Interviewer: The target is 3-hydroxymyristoyl/3-hydroxydecanoyl-(acyl carrier protein) dehydratase from Flavobacteriaceae.

Target sequence: MMNSEKAYIDIKNYLPHLQPMLMVDAIEHICLERVLTHFEIKADCIFIEDNCLSASGLIENAAQTCSSISGQHYFDKEPSAESQGNPGILGFISSIKKITIHKLPEIGTKIQTEANLVAQVQMPEYSICTLKVTAYHLDTLFLEGEMNLFLQKN

Starting minibinder: FSVTPEDRNYSGVKVKGLPDTDLGYIARHEALDADGNVLQEMEVAANLSPEKMPMAGADIILKALEAAGKEPSAELIKLPNGDYLIIIKVKN

The predicted pose of the binder on its target:
Amino acid sequence: MMNSEKAYIDIKNYLPHLQPMLMVDAIEHICLERVLTHFEIKADCIFIEDNCLSASGLIENAAQTCSSISGQHYFDKEPSAESQGNPGILGFISSIKKITIHKLPEIGTKIQTEANLVAQVQMPEYSICTLKVTAYHLDTLFLEGEMNLFLQKN
Amino acid sequence: FSVTPEDRNYSGVKVKGLPDTDLGYIARHEALDADGNVLQEMEVAANLSPEKMPMAGADIILKALEAAGKEPSAELIKLPNGDYLIIIKVKN
């Protein structure tokens, strides 16, 4: 249990998603190279199939976790970038490589999803971040994979 | 796939390459605009039945549109080459 990291983090500063599409309950830890989230699977989740979180829901949870790592650069860092116009898409998943789903978690499971930055390419108008992501509960691995996050610069 | 309230140009998903593997299926999902340009893509290896794998990507888009207050629907088409095309329609 990571009780020393009971940081209250407002996920609205890191993710643009709203209910019912928001698939992250909280960010447990975030830094420039890593983010850890949790999400309790409830019966009213829009991605429930056969008493489990569907493959679609699990992928979306992972994608939102990956996307939150870049949110600290856009939502809470540079007011001048926001004041120059609409905040563009802070980041979106441009491609997902080698997502492997081993098992779907049941309703009542509190999954943890971890994303780690493994590569970054900086361009004048955008950057591409490659993240390695896993979703698990205790010893059970549900999802692992790699995602490319496209960050649009002002 | 990541869909925000401003993402209104998704018109379909093409699903390619549904081979048998030890993990079930590996399928490439391409989210498309109305002109057929690829907006996003993913490869999924999952222990899912063949009938459920073609919809995995499109379901994210459908749910996001529904959450945005729209009335999406989908039509699954099996193409002659064995690929699938999911056409997404929005009533609103």
């Amino acid at each position: 249990m990571m009780n020393s990291e009971k940081a209250y983090i407002d996920i609205k500063n890191y993710l643009p998603h709203l209910q019912p599409m928001l698939m992250v309950d909280a960010i447990e830890h975030i830094c420039l190279e890593r983010v850890l989230t949790h999400f309790e699977i409830k019966a009213d989740c829009i991605f429930i199939e056969d008493n489990c979180l569907s493959a679609s829901g699990l992928i979306e949870n992972a994608a939102q976790t990956c996307s939150s790592i870049s949110g600290q650069h856009y939502f809470d860092k540079e007011p001048s970038a926001e004041s120059q116009g609409n905040p563009g898409i802070l980041g979106f998943i441009s491609s997902i490589k080698k997502i492997t789903i081993h098992k779907l978690p049941e309703i009542g499971t509190k999954i943890q999803t971890e994303a780690n930055l493994v590569a970054q390419v900086q361009m004048p108008e955008y950057s591409i971040c490659t993240l390695k992501v896993t979703a698990y509960h205790l010893d059970t691995l549900f999802l692992e994979g790699e995602m490319n996050l496209f960050l649009q610069k002002n | 796939f990541s869909v925000t309230p401003e993402d209104r140009n998704y018109s379909g998903v093409k699903v390619k390459g549904l081979p048998d593997t030890d993990l079930g299926y590996i399928a490439r999902h391409e989210a498309l605009d109305a002109d057929g340009n690829v907006l996003q893509e993913m490869e999924v290896a999952a222990n899912l039945s063949p009938e459920k794998m073609p919809m995995a990507g499109a379901d994210i888009i459908l749910k996001a549109l529904e959450a945005a207050g729209k009335e999406p629907s989908a039509e699954l088409i099996k193409l002659p080459n064995g690929d699938y095309l999911i056409i997404i329609k929005v009533k609103n």

Designer: All structures and binding changes here are computational predictions, not observations.

Interviewer: What does M42V do to the binder?

Designer: Predicted binding is much weaker. M42, on strand 3, rests against the target's I59 and I96. The mutant has no reliable placement, so I can only infer that valine is too short for this hydrophobic patch.

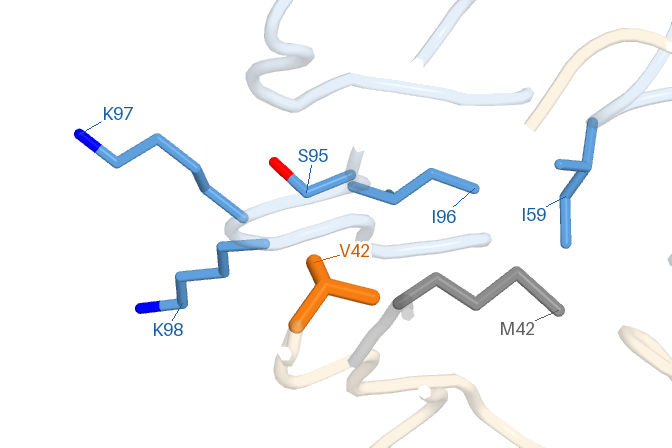
M42V near target I59, S95, I96, K97 and K98, with the old side chain gray, the new orange and target residues blue. Dashes in these pictures mark polar contacts in a single prediction; some don't hold up in repeat predictions, and the text doesn't count them.

Interviewer: And E43R, next door?

Designer: It is predicted to weaken binding. E43 pairs its backbone with target I96 and I99. Arginine might be repelled by the target's nearby K98, but the modelled complex is too uncertain to tell.

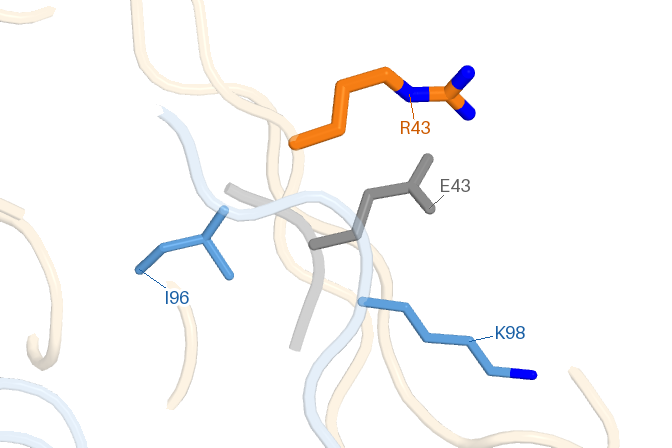
E43R beside target I96 and K98.

Interviewer: What about D20K, in a loop?

Designer: Predicted binding is much stronger, and this becomes the working design. Neither residue touches the target steadily, and binder E41 stops resting on target S95. The charge reversal may matter, but the contacts don't explain the gain.

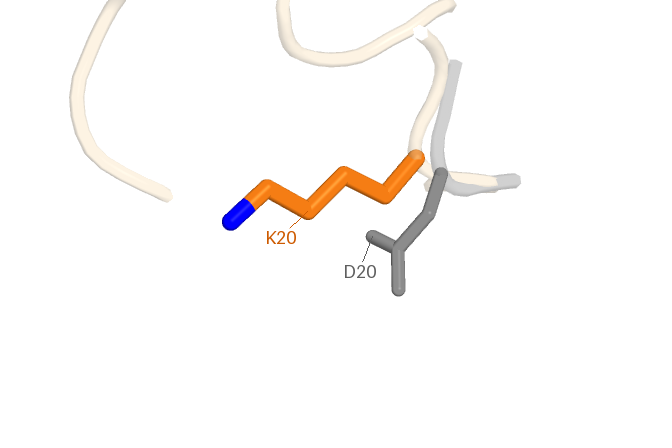
D20K, with no target residue close enough to draw.

Interviewer: How does D59S fare on that background?

Designer: The predicted effect is negative. D59, on helix 1, sits against target S56 and hydrogen-bonds to it. Serine only grazes target F47 and S56, perhaps for lack of reach, although binder K63 gains a hydrogen bond to the backbone of target I46.

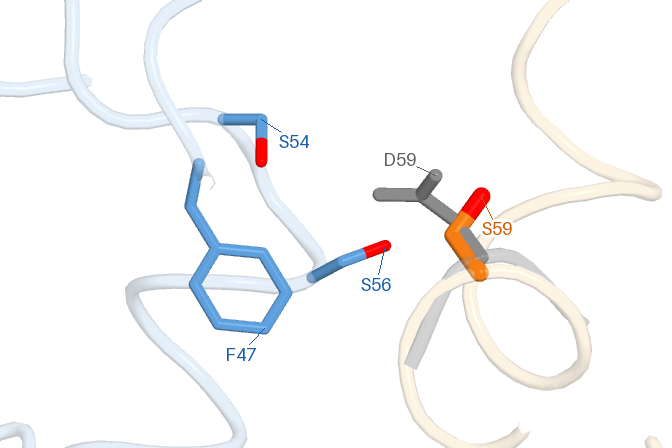
D59S with target F47, S54 and S56.

Interviewer: Back on strand 3, what happens with E41Q?

Designer: It is predicted to destabilize the complex greatly. Glutamine removes the charge but keeps the backbone hydrogen bond to target I96, while binder L23 and A46 gain contact with target T100 and I101. None of those contacts accounts for the drop.

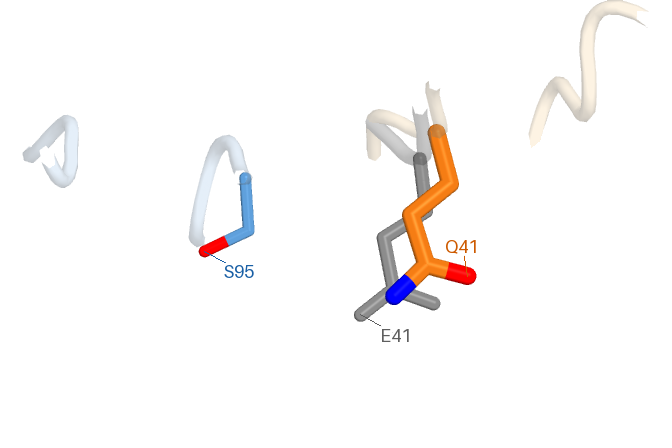
E41Q beside target S95.

Interviewer: And a hydrophobic residue there, E41L?

Designer: Again, predicted binding is far weaker. Leucine keeps the backbone pairing and leans on target S95. Binder L23 meets target T100, and binder K52 forms a salt bridge with target E49. Added contacts need not mean a better design.

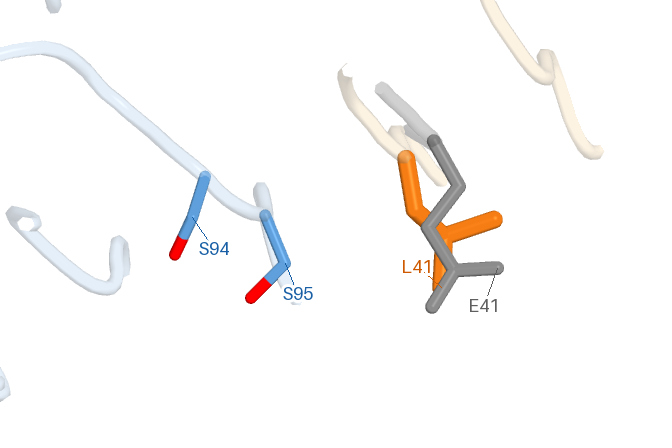
E41L near target S94 and S95.

Interviewer: Further along the strand, what does A45E do?

Designer: It is predicted to strengthen binding and joins D20K in the working design. Alanine offered only backbone pairing with target I99 and I101. Glutamate preserves that and lies against target K98, forming a salt bridge that probably explains the gain.

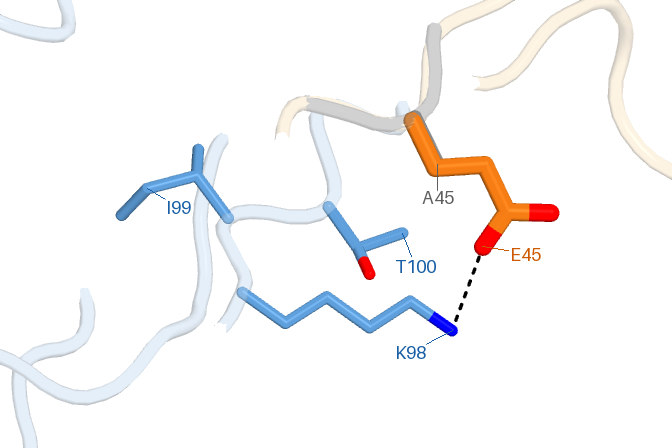
A45E with target K98, I99 and T100.

Interviewer: What about K63R, on helix 1?

Designer: Predicted binding is essentially unchanged, so lysine stays. Both long, positive side chains lie against target I46 and F47. Binder D59 loses its hold on target S56 at no evident cost.

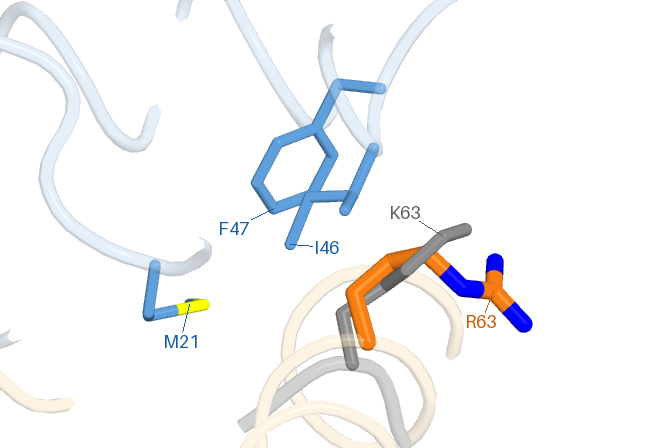
K63R near target M21, I46 and F47.

Interviewer: How does the pair E41G/V44M do?

Designer: The predicted effect is strongly negative. Glycine loses the backbone bond to target I96, and residue 44 trades target I59 for I96. The binder shifts, with its E45 now pairing with target I96 and K98. Glycine's flexibility or methionine's length could disturb the strand, but this design cannot separate them.

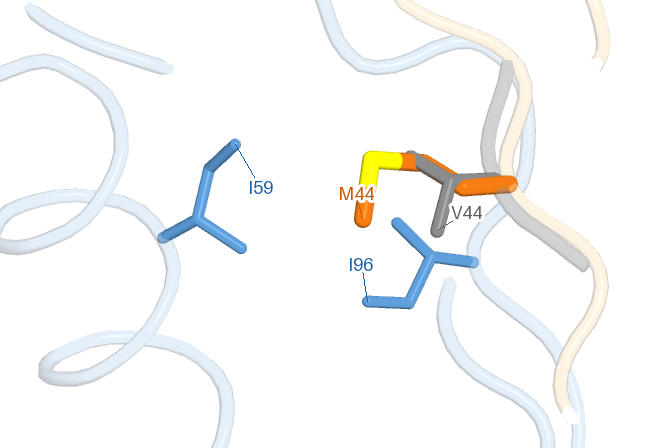
V44M near target I59 and I96, with the old binder laid onto the new pose.

Interviewer: What if position 42 is aromatic, M42Y?

Designer: The predicted effect is neutral, and methionine stays. Tyrosine keeps target I96 but loses I59, while binder V3 picks up target P16 and H17. Set beside valine, this suggests that a large side chain matters more than its exact shape.

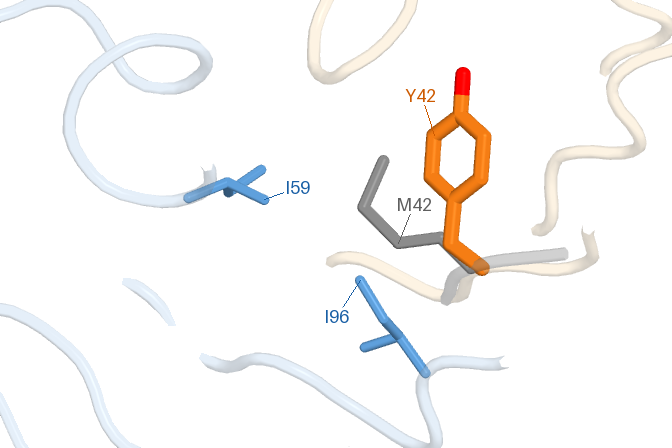
M42Y beside target I59 and I96.

Interviewer: And M55F, on helix 1?

Designer: Predicted binding holds level, so it isn't kept. Methionine only brushes target S56. Phenylalanine hydrogen-bonds to it through the backbone, but binder D59 loses its own bond there, possibly an even trade.

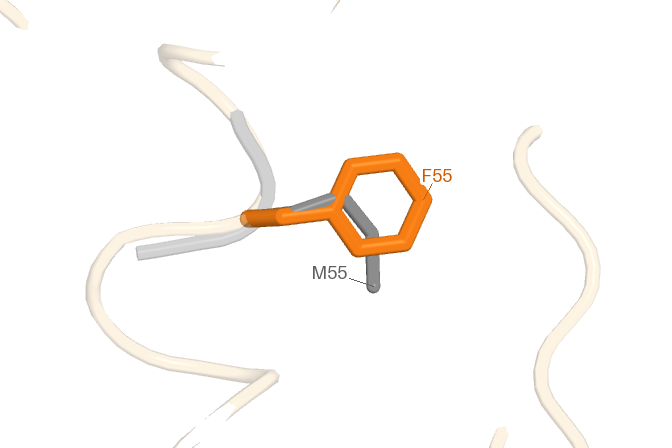
M55F, with no target residue near enough to show.

Interviewer: Returning to position 41, what about E41V?

Designer: There is little predicted change, and glutamate stays. Valine keeps the backbone bond to target I96 and gives up contact with S95. Its preference for strands may distinguish it from glutamine and leucine, though those designs also lacked A45E.

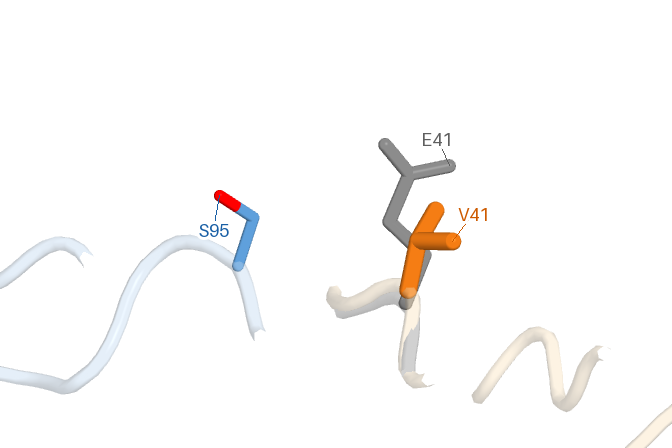
E41V next to target S95.

Interviewer: What comes of I26E/D59P?

Designer: Together they are predicted to weaken binding sharply. Residue 26, on strand 2, skims target K98 either way. Proline touches target S56 without aspartate's hydrogen bond, and the binder shifts, its E43 unpairing from target I96 and its V44 leaving target I59. Proline may distort the helix, but neither mutation is isolated.

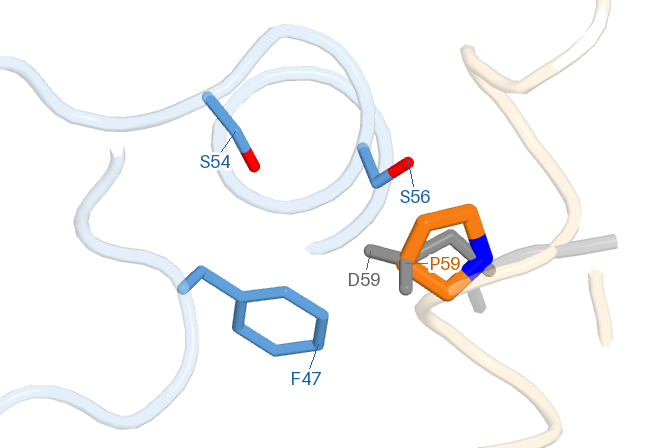
D59P with target F47, S54 and S56.

Interviewer: And reversing that charge, D59K?

Designer: Predicted binding is about the same, so aspartate remains. Lysine exchanges the contacts with target S56 for a salt bridge to target E49. That may be compensation that serine could not supply.

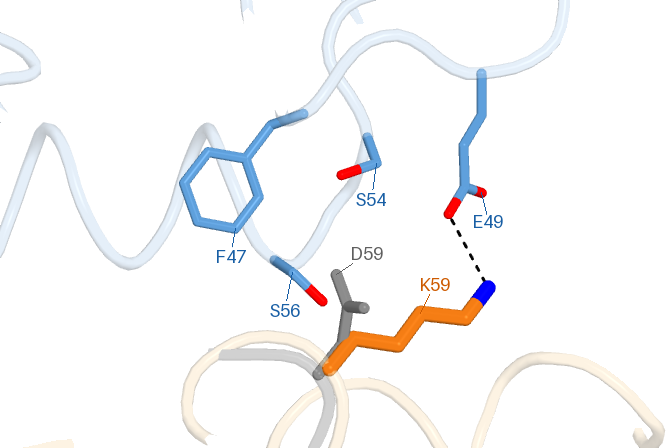
D59K among target F47, E49, S54 and S56.

Interviewer: How does K63Y compare?

Designer: It is predicted to destabilize the complex. Tyrosine still lies on target I46 and F47, but binder A56 loses its hydrogen bond to target S56 as the helix contacts rearrange. Since arginine is tolerated, this position may prefer flexibility or positive charge.

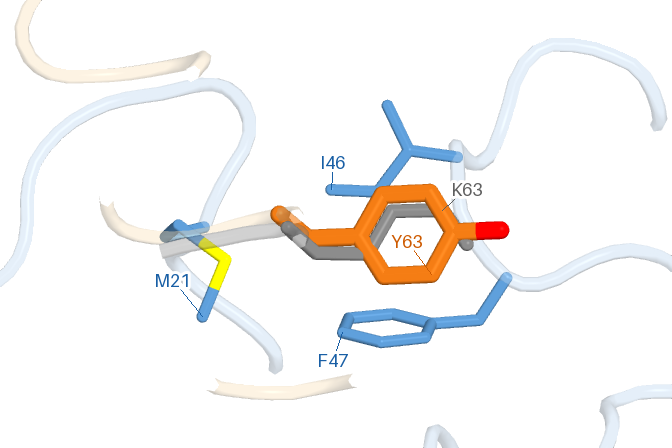
K63Y near target M21, I46 and F47.

Interviewer: What does M42V do with D20K/A45E present?

Designer: Predicted binding is much weaker here too. Valine reaches target I96 but not I59, and binder E43 loses its backbone bond to I96. Tyrosine also misses I59, so lost bulk and loosened strand pairing seem likelier causes than that contact alone.

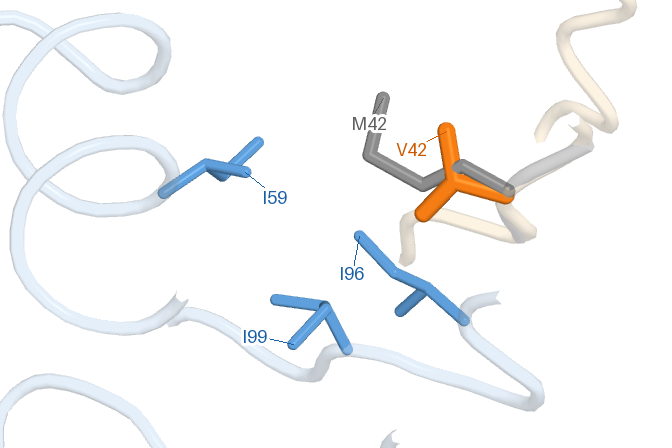
M42V with target I59, I96 and I99.

Interviewer: And F1Y, at the binder's N-terminus?

Designer: It makes no appreciable difference to predicted binding and is left out. Phenylalanine lightly touches target E60 and I96, and tyrosine is just as peripheral beside I93 and I96.

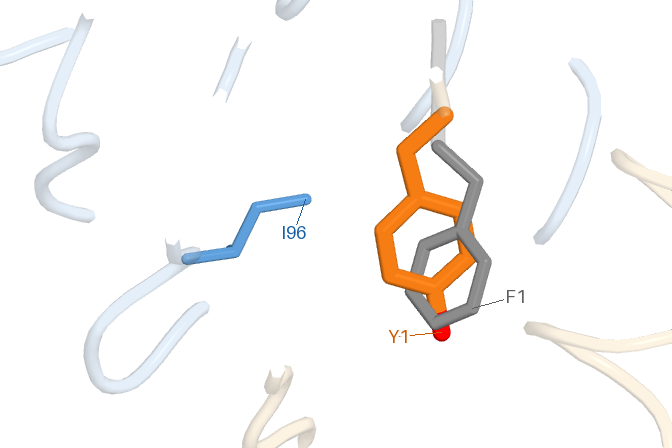
F1Y beside target I96.

Interviewer: What about P19R/A56I?

Designer: The predicted effect is positive, and both enter the working design. On helix 1, isoleucine keeps the backbone bond to target S56 and adds hydrophobic contact with target A55. Loop residue 19 has no lasting target contact before or after. Binder N47 also gains hydrogen bonds to the backbone of target I101 and H102, extending the pairing. Either mutation could be responsible.

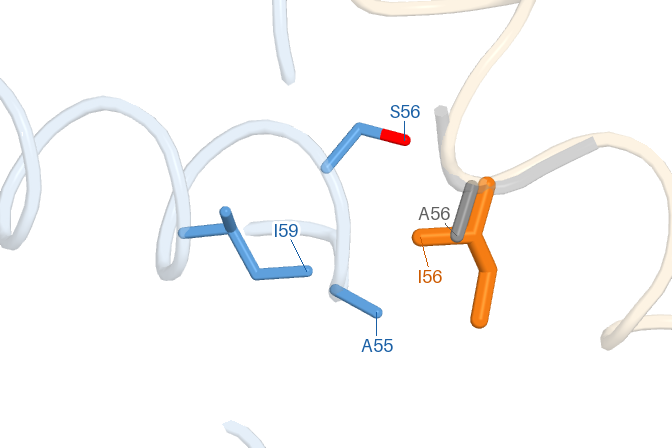
A56I near target A55, S56 and I59.

Interviewer: Which design ranks highest overall?

Designer: P19R/D20K/A45E/A56I, with predicted binding much stronger than the start: FSVTPEDRNYSGVKVKGLRKTDLGYIARHEALDADGNVLQEMEVEANLSPEKMPMIGADIILKALEAAGKEPSAELIKLPNGDYLIIIKVKN

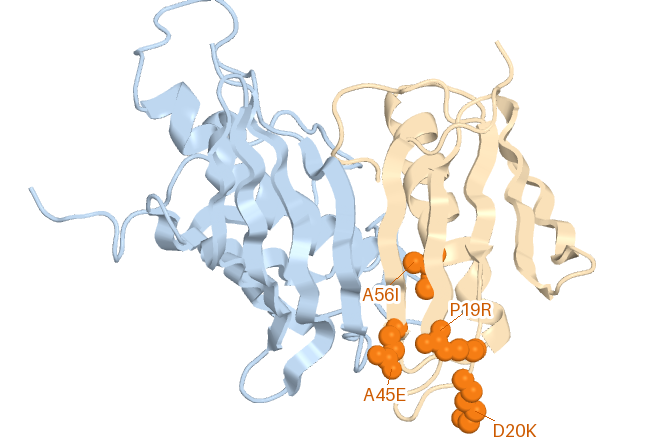
The final complex, target pale blue and binder pale orange, with side chains that differ from the start as orange spheres.

Interviewer: So what does this target want from a binder?

Designer: The predictions favor a strand whose backbone, at binder positions 41, 43 and 45 and onward to loop residue 47, pairs with target I96, I99 and I101. They prefer a large, mostly hydrophobic side chain at 42, methionine or tyrosine, and glutamate at 45 facing target K98. Position 41 accepts glutamate or valine.

On the binder's helix, the best design sets I56 against target A55 and I60 against target I59. Position 59 does well with aspartate or lysine, each finding a polar partner, and 63 with lysine or arginine over target I46 and F47. Lysine at binder position 20 is strongly favored despite lacking steady contact.

The predictions argue against valine at 42, arginine at 43, glutamine or leucine at 41, serine at 59 and tyrosine at 63, as well as E41G/V44M and I26E/D59P, which both shift the binder on the target.